Engineer: An arginine stands among the small hydrophobic side chains on one helical face of our target, toxin Y4kP from Alphaproteobacteria.

The target sequence is MDEIIWLDEALQDLDDIGSYIALDNVVAAEQVVRRIVEAVALLAWHPKIGRLTADEDTRRLVISGTPYIAFYRLRERIEILAIFHASRKWPEHL

The starting minibinder, 85 residues long, is SEEEEKELEKKLEKVEEKLEELILKIAEGGDIEEIEEELEKVEEEVSELEKKAKGKQKVVIQILKLYIMFIQKLIRRKKEKEEKQ

Structure prediction before any mutation:
């Protein structure tokens, strides 16, 4: 079981997502935040479940039941790099 | 020990239930100062449980800390709305 480290940028992404949804519906925001956090936590047991991206270092994890994707990489710890909306354009090397 | 591990897991489950209750209180327009005080007590308890957590319990602690951060943001937003009134 590997340790998970949320980088500051990923924490900010999570906060932005939760805050945005909470403007309309606090309960819905909690549900989305929970799905993201719990899906990422499963990487501690299944670190390679996310698909390798084009840079062959970063992995993508689709977060079931949400429109979000977690980007992460495997080092001494599992580093969570970003949480993007599936429709967002991200760097080509990903 | 296995008994100590099970006791810690029960405490972690109760913390999660308390955090869910706090979120519902915020959504229902509860007293934000009281909710903040309750959250501070939960945060202290999580800090103490973290000292004892091992293996997969550390993952649960991390999840709970992220929930606490989320609730802190909700409280901050609610306080800003109340100041406008």
């Amino acid at each position: 079981m590997d340790e998970i480290i949320w980088l500051d940028e990923a924490l900010q992404d999570l906060d932005d997502i939760g805050s945005y949804i909470a403007l309309d519906n606090v309960v819905a925001a909690e549900q989305v935040v929970r799905r993201i956090v719990e899906a990422v936590a499963l990487l501690a047991w299944h670190p390679k479940i996310g698909r390798l991206t084009a840079d062959e270092d970063t992995r993508r994890l689709v977060i079931s039941g949400t429109p979000y994707i977690a980007f992460y990489r495997l080092r001494e710890r599992i580093e969570i790099l970003a949480i993007f909306h599936a429709s967002r354009k991200w760097p080509e090397h990903l | 020990s296995e008994e100590e591990e099970k006791e810690l897991e029960k405490k972690l489950e109760k913390v999660e239930e308390k955090l869910e209750e706090l979120i519902l209180k915020i959504a229902e327009g509860g007293d934000i100062e009281e909710i903040e005080e309750e959250l501070e007590k939960v945060e202290e308890e999580v800090s103490e449980l973290e000292k004892k957590a091992k293996g997969k319990q550390k993952v649960v602690i991390q999840i709970l800390k992220l929930y606490i951060m989320f609730i802190q943001k909700l409280i901050r937003r609610k306080k800003e709305k109340e100041e406008k009134q």

How do they meet?

Analyst: That arginine, the target's R34, forms salt bridges with E16 and E20 on binder helix 1. Helix 3 supplies most other contacts, stretching from the target's W45 to its S19. All structures and effects on binding here are computational judgments, not measurements.

Engineer: Up, down or flat: predicted binding after K73R+L74V?

Analyst: Up, by a lot. On helix 3, K73 only rests against the target's D15, whereas arginine adds a salt bridge. L74 grazes the target's A22 and V26, while valine settles against V26. Charge pairing and snugger packing could both help, though their shares are unknown. This becomes the baseline.

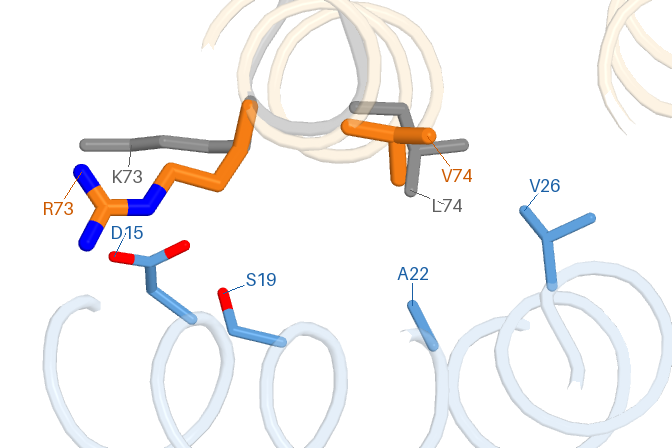
K73R+L74V near the target's D15, S19, A22 and V26, with old side chains gray, new ones orange and target residues blue. Only one of the repeated predictions is pictured each time, with dashes for its possible hydrogen bonds; the discussion ignores those that don't recur across predictions.

Engineer: Would I63F+R77Y be a gain or a loss?

Analyst: A large predicted loss. At 63, phenylalanine leaves the target's A41 for R34, V37 and E38, and binder Y67 loses its packing against R34. Tyrosine at 77 gives up a hydrogen bond to the target's S19 and touches L23 instead. Either ring may fit poorly. The baseline stands.

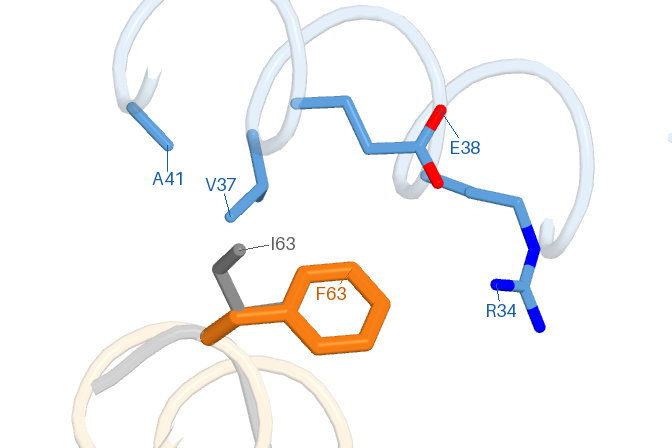
I63F beside the target's R34, V37, E38 and A41.

Engineer: Which direction does binding take with L66F+R77H?

Analyst: Steeply downward, in the prediction. Phenylalanine keeps L66's contacts with the target's W6 and V37 and adds L11 and L14. Histidine still hydrogen-bonds to the target's S19 but no longer packs against it, and binder V59 leaves M1. The extra hydrophobic contact does not save the pair, and both are dropped.

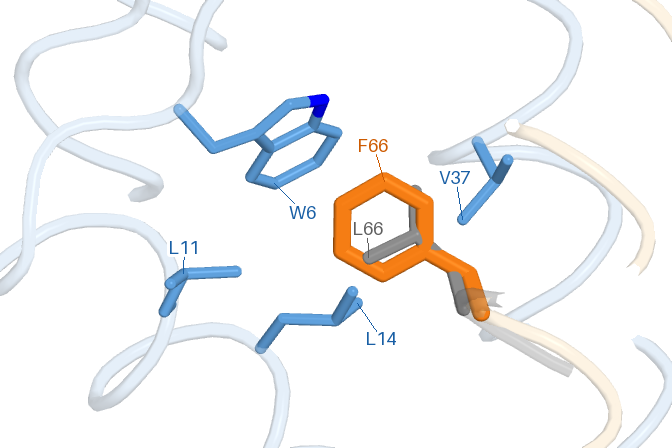
L66F among the target's W6, L11, L14 and V37.

Engineer: How does E16D change binding?

Analyst: It boosts predicted binding. In the current baseline, E16 on helix 1 lacks its original salt bridge and sits near the target's E38, a like charge. The shorter aspartate pairs with R34 and probably eases that repulsion, although binder Y67 loses its hydrogen bond to R34. E16D joins the baseline.

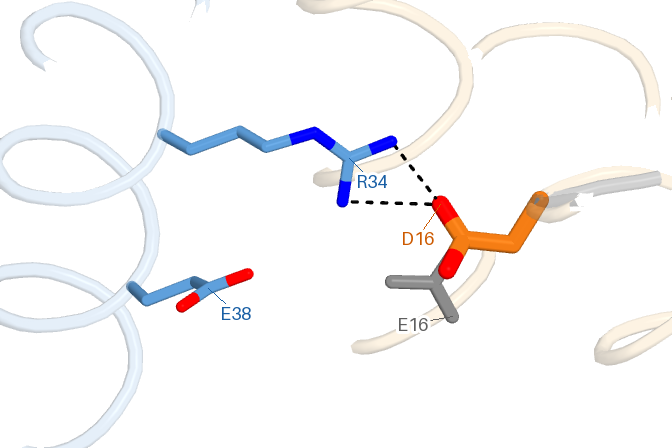
E16D with the target's R34 and E38.

Engineer: Is V59L+F70V up, down or flat?

Analyst: Down, as modelled. Leucine at 59 adds the target's A41 to M1 and W45. But F70 spans the target's G18, A29, E30 and V33, and valine reaches only V33. Glycine and alanine leave room for a ring, so underfilling that space is a plausible cause. Binder R77 also loses S19. Neither mutation stays.

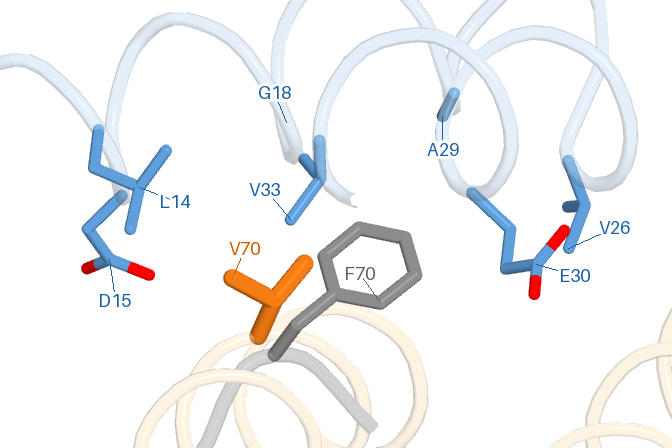
F70V with nearby target residues, including G18, A29, E30 and V33.

Engineer: A gain or a loss for K56W?

Analyst: A predicted loss. Lysine and tryptophan both lie against the target's W45, at one end of the interface, so the contacts don't explain it. The baseline keeps lysine.

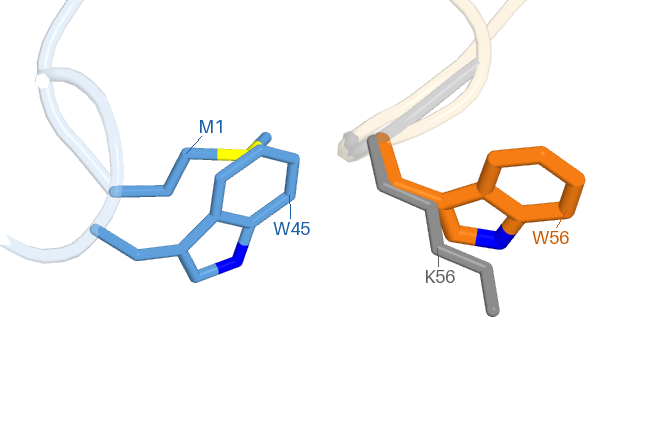
K56W near the target's M1 and W45.

Engineer: Which way does L24V+G55D move binding?

Analyst: No real change is predicted. L24 on helix 1 only brushes the target's V27, and valine makes no lasting contact. Loop position 55 skims the target's M1 as either glycine or aspartate. Both look peripheral, and neither is adopted.

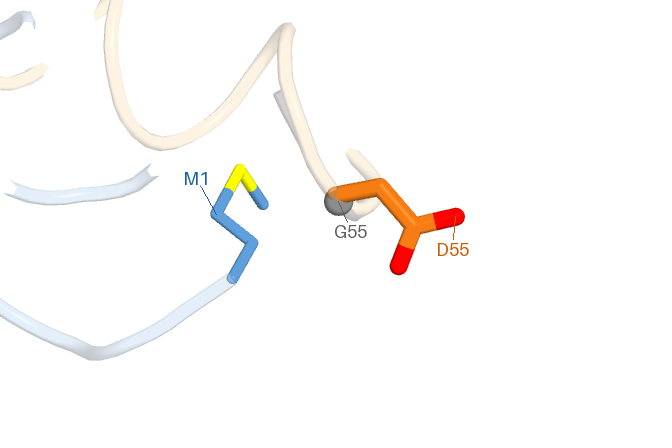
G55D beside the target's M1.

Engineer: What does Y67I+F70L do?

Analyst: It erodes predicted binding. Isoleucine at 67 keeps the target's R34 but loses tyrosine's V37 contact and hydrogen bond to E38. Leucine at 70 retains the target's G18, E30 and V33 but misses A29. Either could be responsible, and the baseline is unchanged.

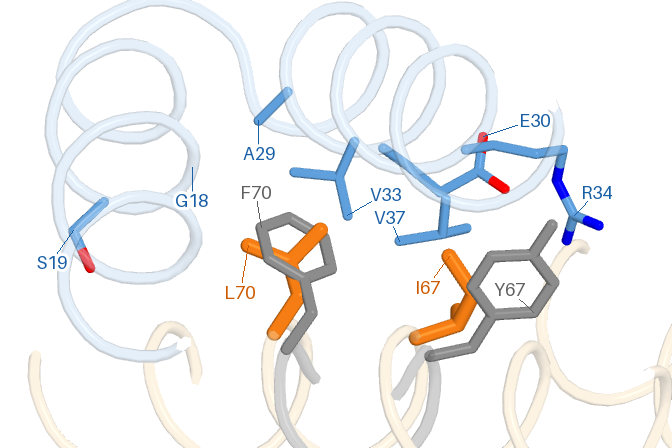
Y67I+F70L with target residues including G18, A29, E30, V33, R34 and V37.

Engineer: Up, down or flat after Y67L+R77M?

Analyst: Up, by the prediction, and both enter the baseline. Methionine at 77 trades arginine's polar bonds to the target's D15 and S19 for packing on S19 and L23, while binder R73 picks up a hydrogen bond to S19. A flexible, nonpolar chain may suit that leucine neighbor.

Leucine at 67 touches only the target's R34, as isoleucine does. So tyrosine's bond to E38 seems dispensable, which casts suspicion on F70L in the previous design, though nothing isolates it.

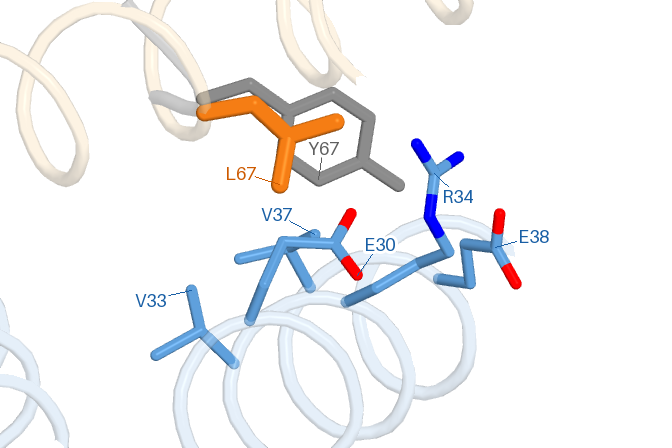
Y67L near the target's E30, V33, R34, V37 and E38.

Engineer: Would I23V+E37K be a gain or a loss?

Analyst: Neither one is expected. On helix 1, valine covers the same target residues as I23: V26, V27 and E30. Binder position 37, on helix 2, has no persistent target contact with either charge. The baseline holds.

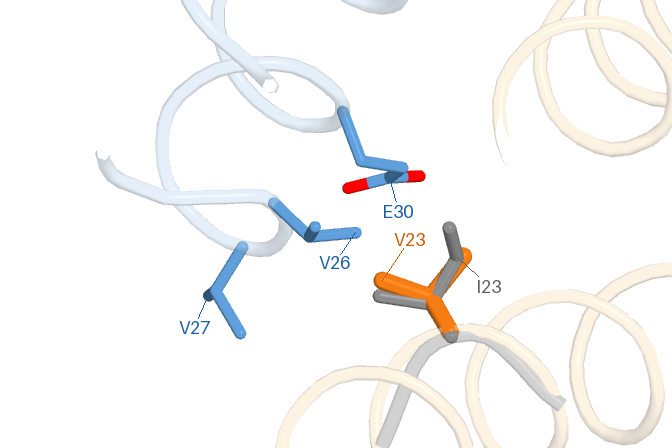
I23V against the target's V26, V27 and E30.

Engineer: What direction does binding take with L24E?

Analyst: None to speak of in the prediction. Leucine's glancing contact with the target's V27 disappears, and glutamate finds no stable partner, again suggesting this position contributes little. L24 stays.

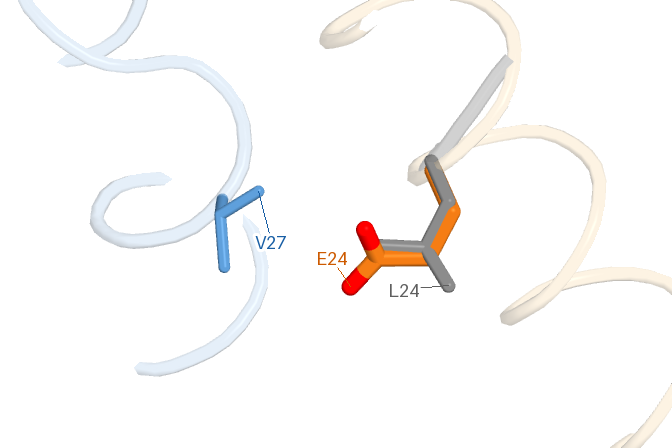
L24E near the target's V27.

Engineer: How does L66I affect binding?

Analyst: It leaves predicted binding about as is. Isoleucine sits against the target's W6 and V37 just as leucine does, and binder I63 regains V37. This hydrophobic patch appears to accept either shape. The baseline retains leucine.

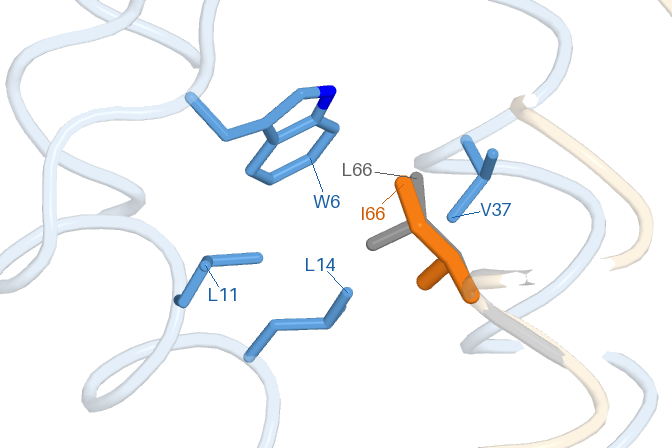
L66I among the target's W6, L11, L14 and V37.

Engineer: Is V59Y+L67W up, down or flat?

Analyst: Far down, as computed. Tyrosine at 59 keeps the target's M1 and W45, swaps A41 for A44, and hydrogen-bonds to the D2 backbone. Tryptophan at 67 spreads from the target's R34 onto E30 and V33. Meanwhile, binder I23 loses V27 and I63 shifts from E38 to V37. The added bulk may disturb how the helices sit. Both are discarded.

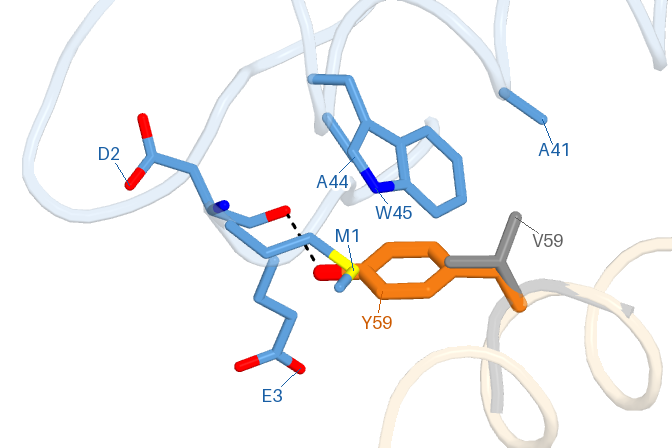
V59Y with target residues including M1, D2, A41, A44 and W45.

Engineer: A gain or a loss with L67K+F70Y?

Analyst: A heavy predicted loss. The binder has no reliable placement, so the new contacts can't be read. Lysine might put positive charge beside the target's R34, and tyrosine might force a hydroxyl into F70's snug site near G18 and V33, but both ideas are inference. The baseline stands.

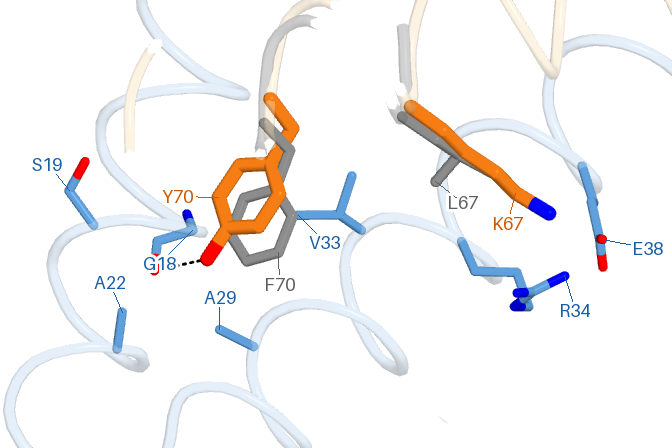
L67K+F70Y with target residues including G18, A29, V33, R34 and E38.

Engineer: Which way does I23V+K78Q go?

Analyst: Essentially nowhere, by the prediction. Valine again preserves I23's contacts, though binder I26 slips off the target's V26. K78 on helix 3 hardly reaches that same V26, and glutamine has no regular partner. Neither is carried forward.

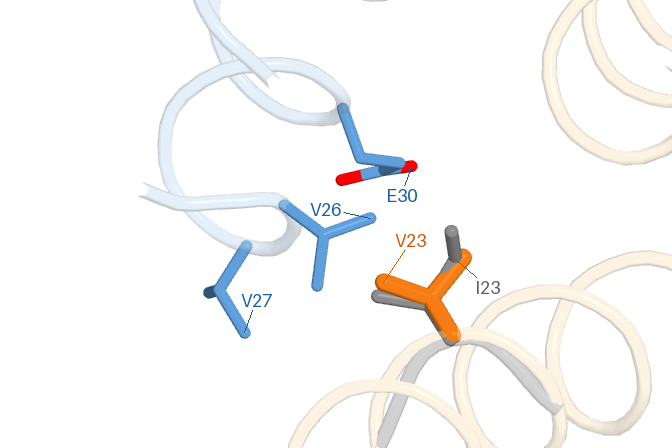
I23V beside the target's V26, V27 and E30.

Engineer: What does K56R+K78R do to binding?

Analyst: It leaves modelled binding much the same. Arginine at 56 lies on the target's W45 like lysine, keeping a long, positive chain beside the ring. Arginine at 78 makes no sustained contact. The baseline keeps both lysines.

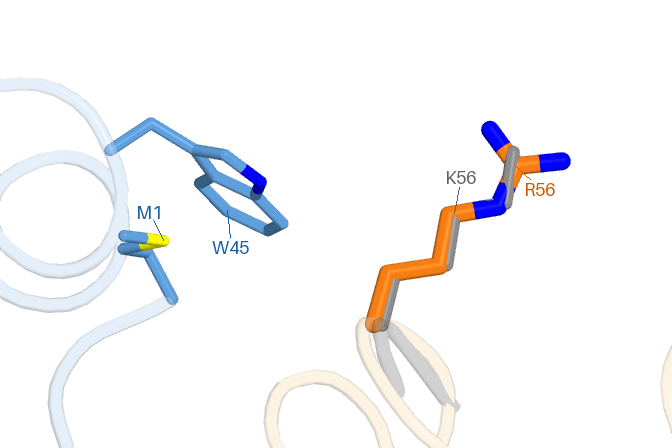
K56R near the target's M1 and W45.

Engineer: Which design is best overall?

Analyst: The one carrying E16D+Y67L+K73R+L74V+R77M. Its modelled interface is confident, and it is predicted to bind far better than the start.

Its sequence is SEEEEKELEKKLEKVDEKLEELILKIAEGGDIEEIEEELEKVEEEVSELEKKAKGKQKVVIQILKLLIMFIQRVIRMKKEKEEKQ

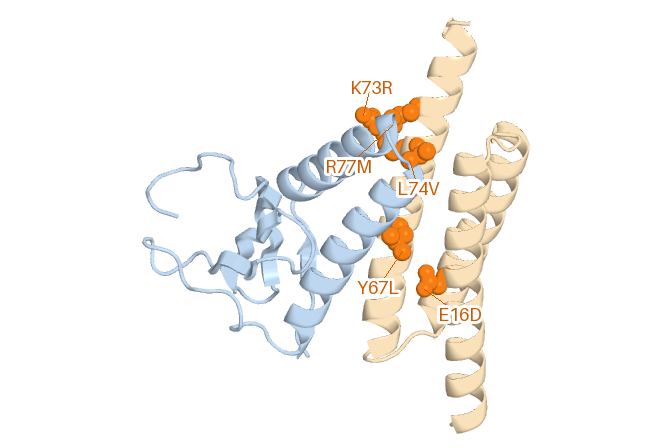
The whole final complex, with the target pale blue, the binder pale orange and side chains that differ from the start as orange spheres.

Engineer: So what does this target want from a binder?

Analyst: The predictions favor complementary charges around a fitted hydrophobic core. Binder D16 and E20 pair with the target's R34, and aspartate at 16 is the one improvement seen in isolation. Binder R73 engages the target's D15 and S19, and Q62 hydrogen-bonds to its I4 backbone.

In the core, they favor phenylalanine at 70, over the target's G18, A29, E30 and V33, with aliphatic side chains along the rest of helix 3: V59, I63, leucine or isoleucine at 66, L67, V74 and M77. Isoleucine or valine at binder position 23 covers the target's V26 and V27, and lysine or arginine at 56 suits its W45. Binder positions 24, 37, 55 and 78 seem to matter little.

The predictions argue against tryptophan at 56. Replacing F70, introducing rings at 59, 63, 66 or 77, and putting tryptophan or lysine at 67 also look risky, although those mutations appear only in pairs, so individual blame is uncertain.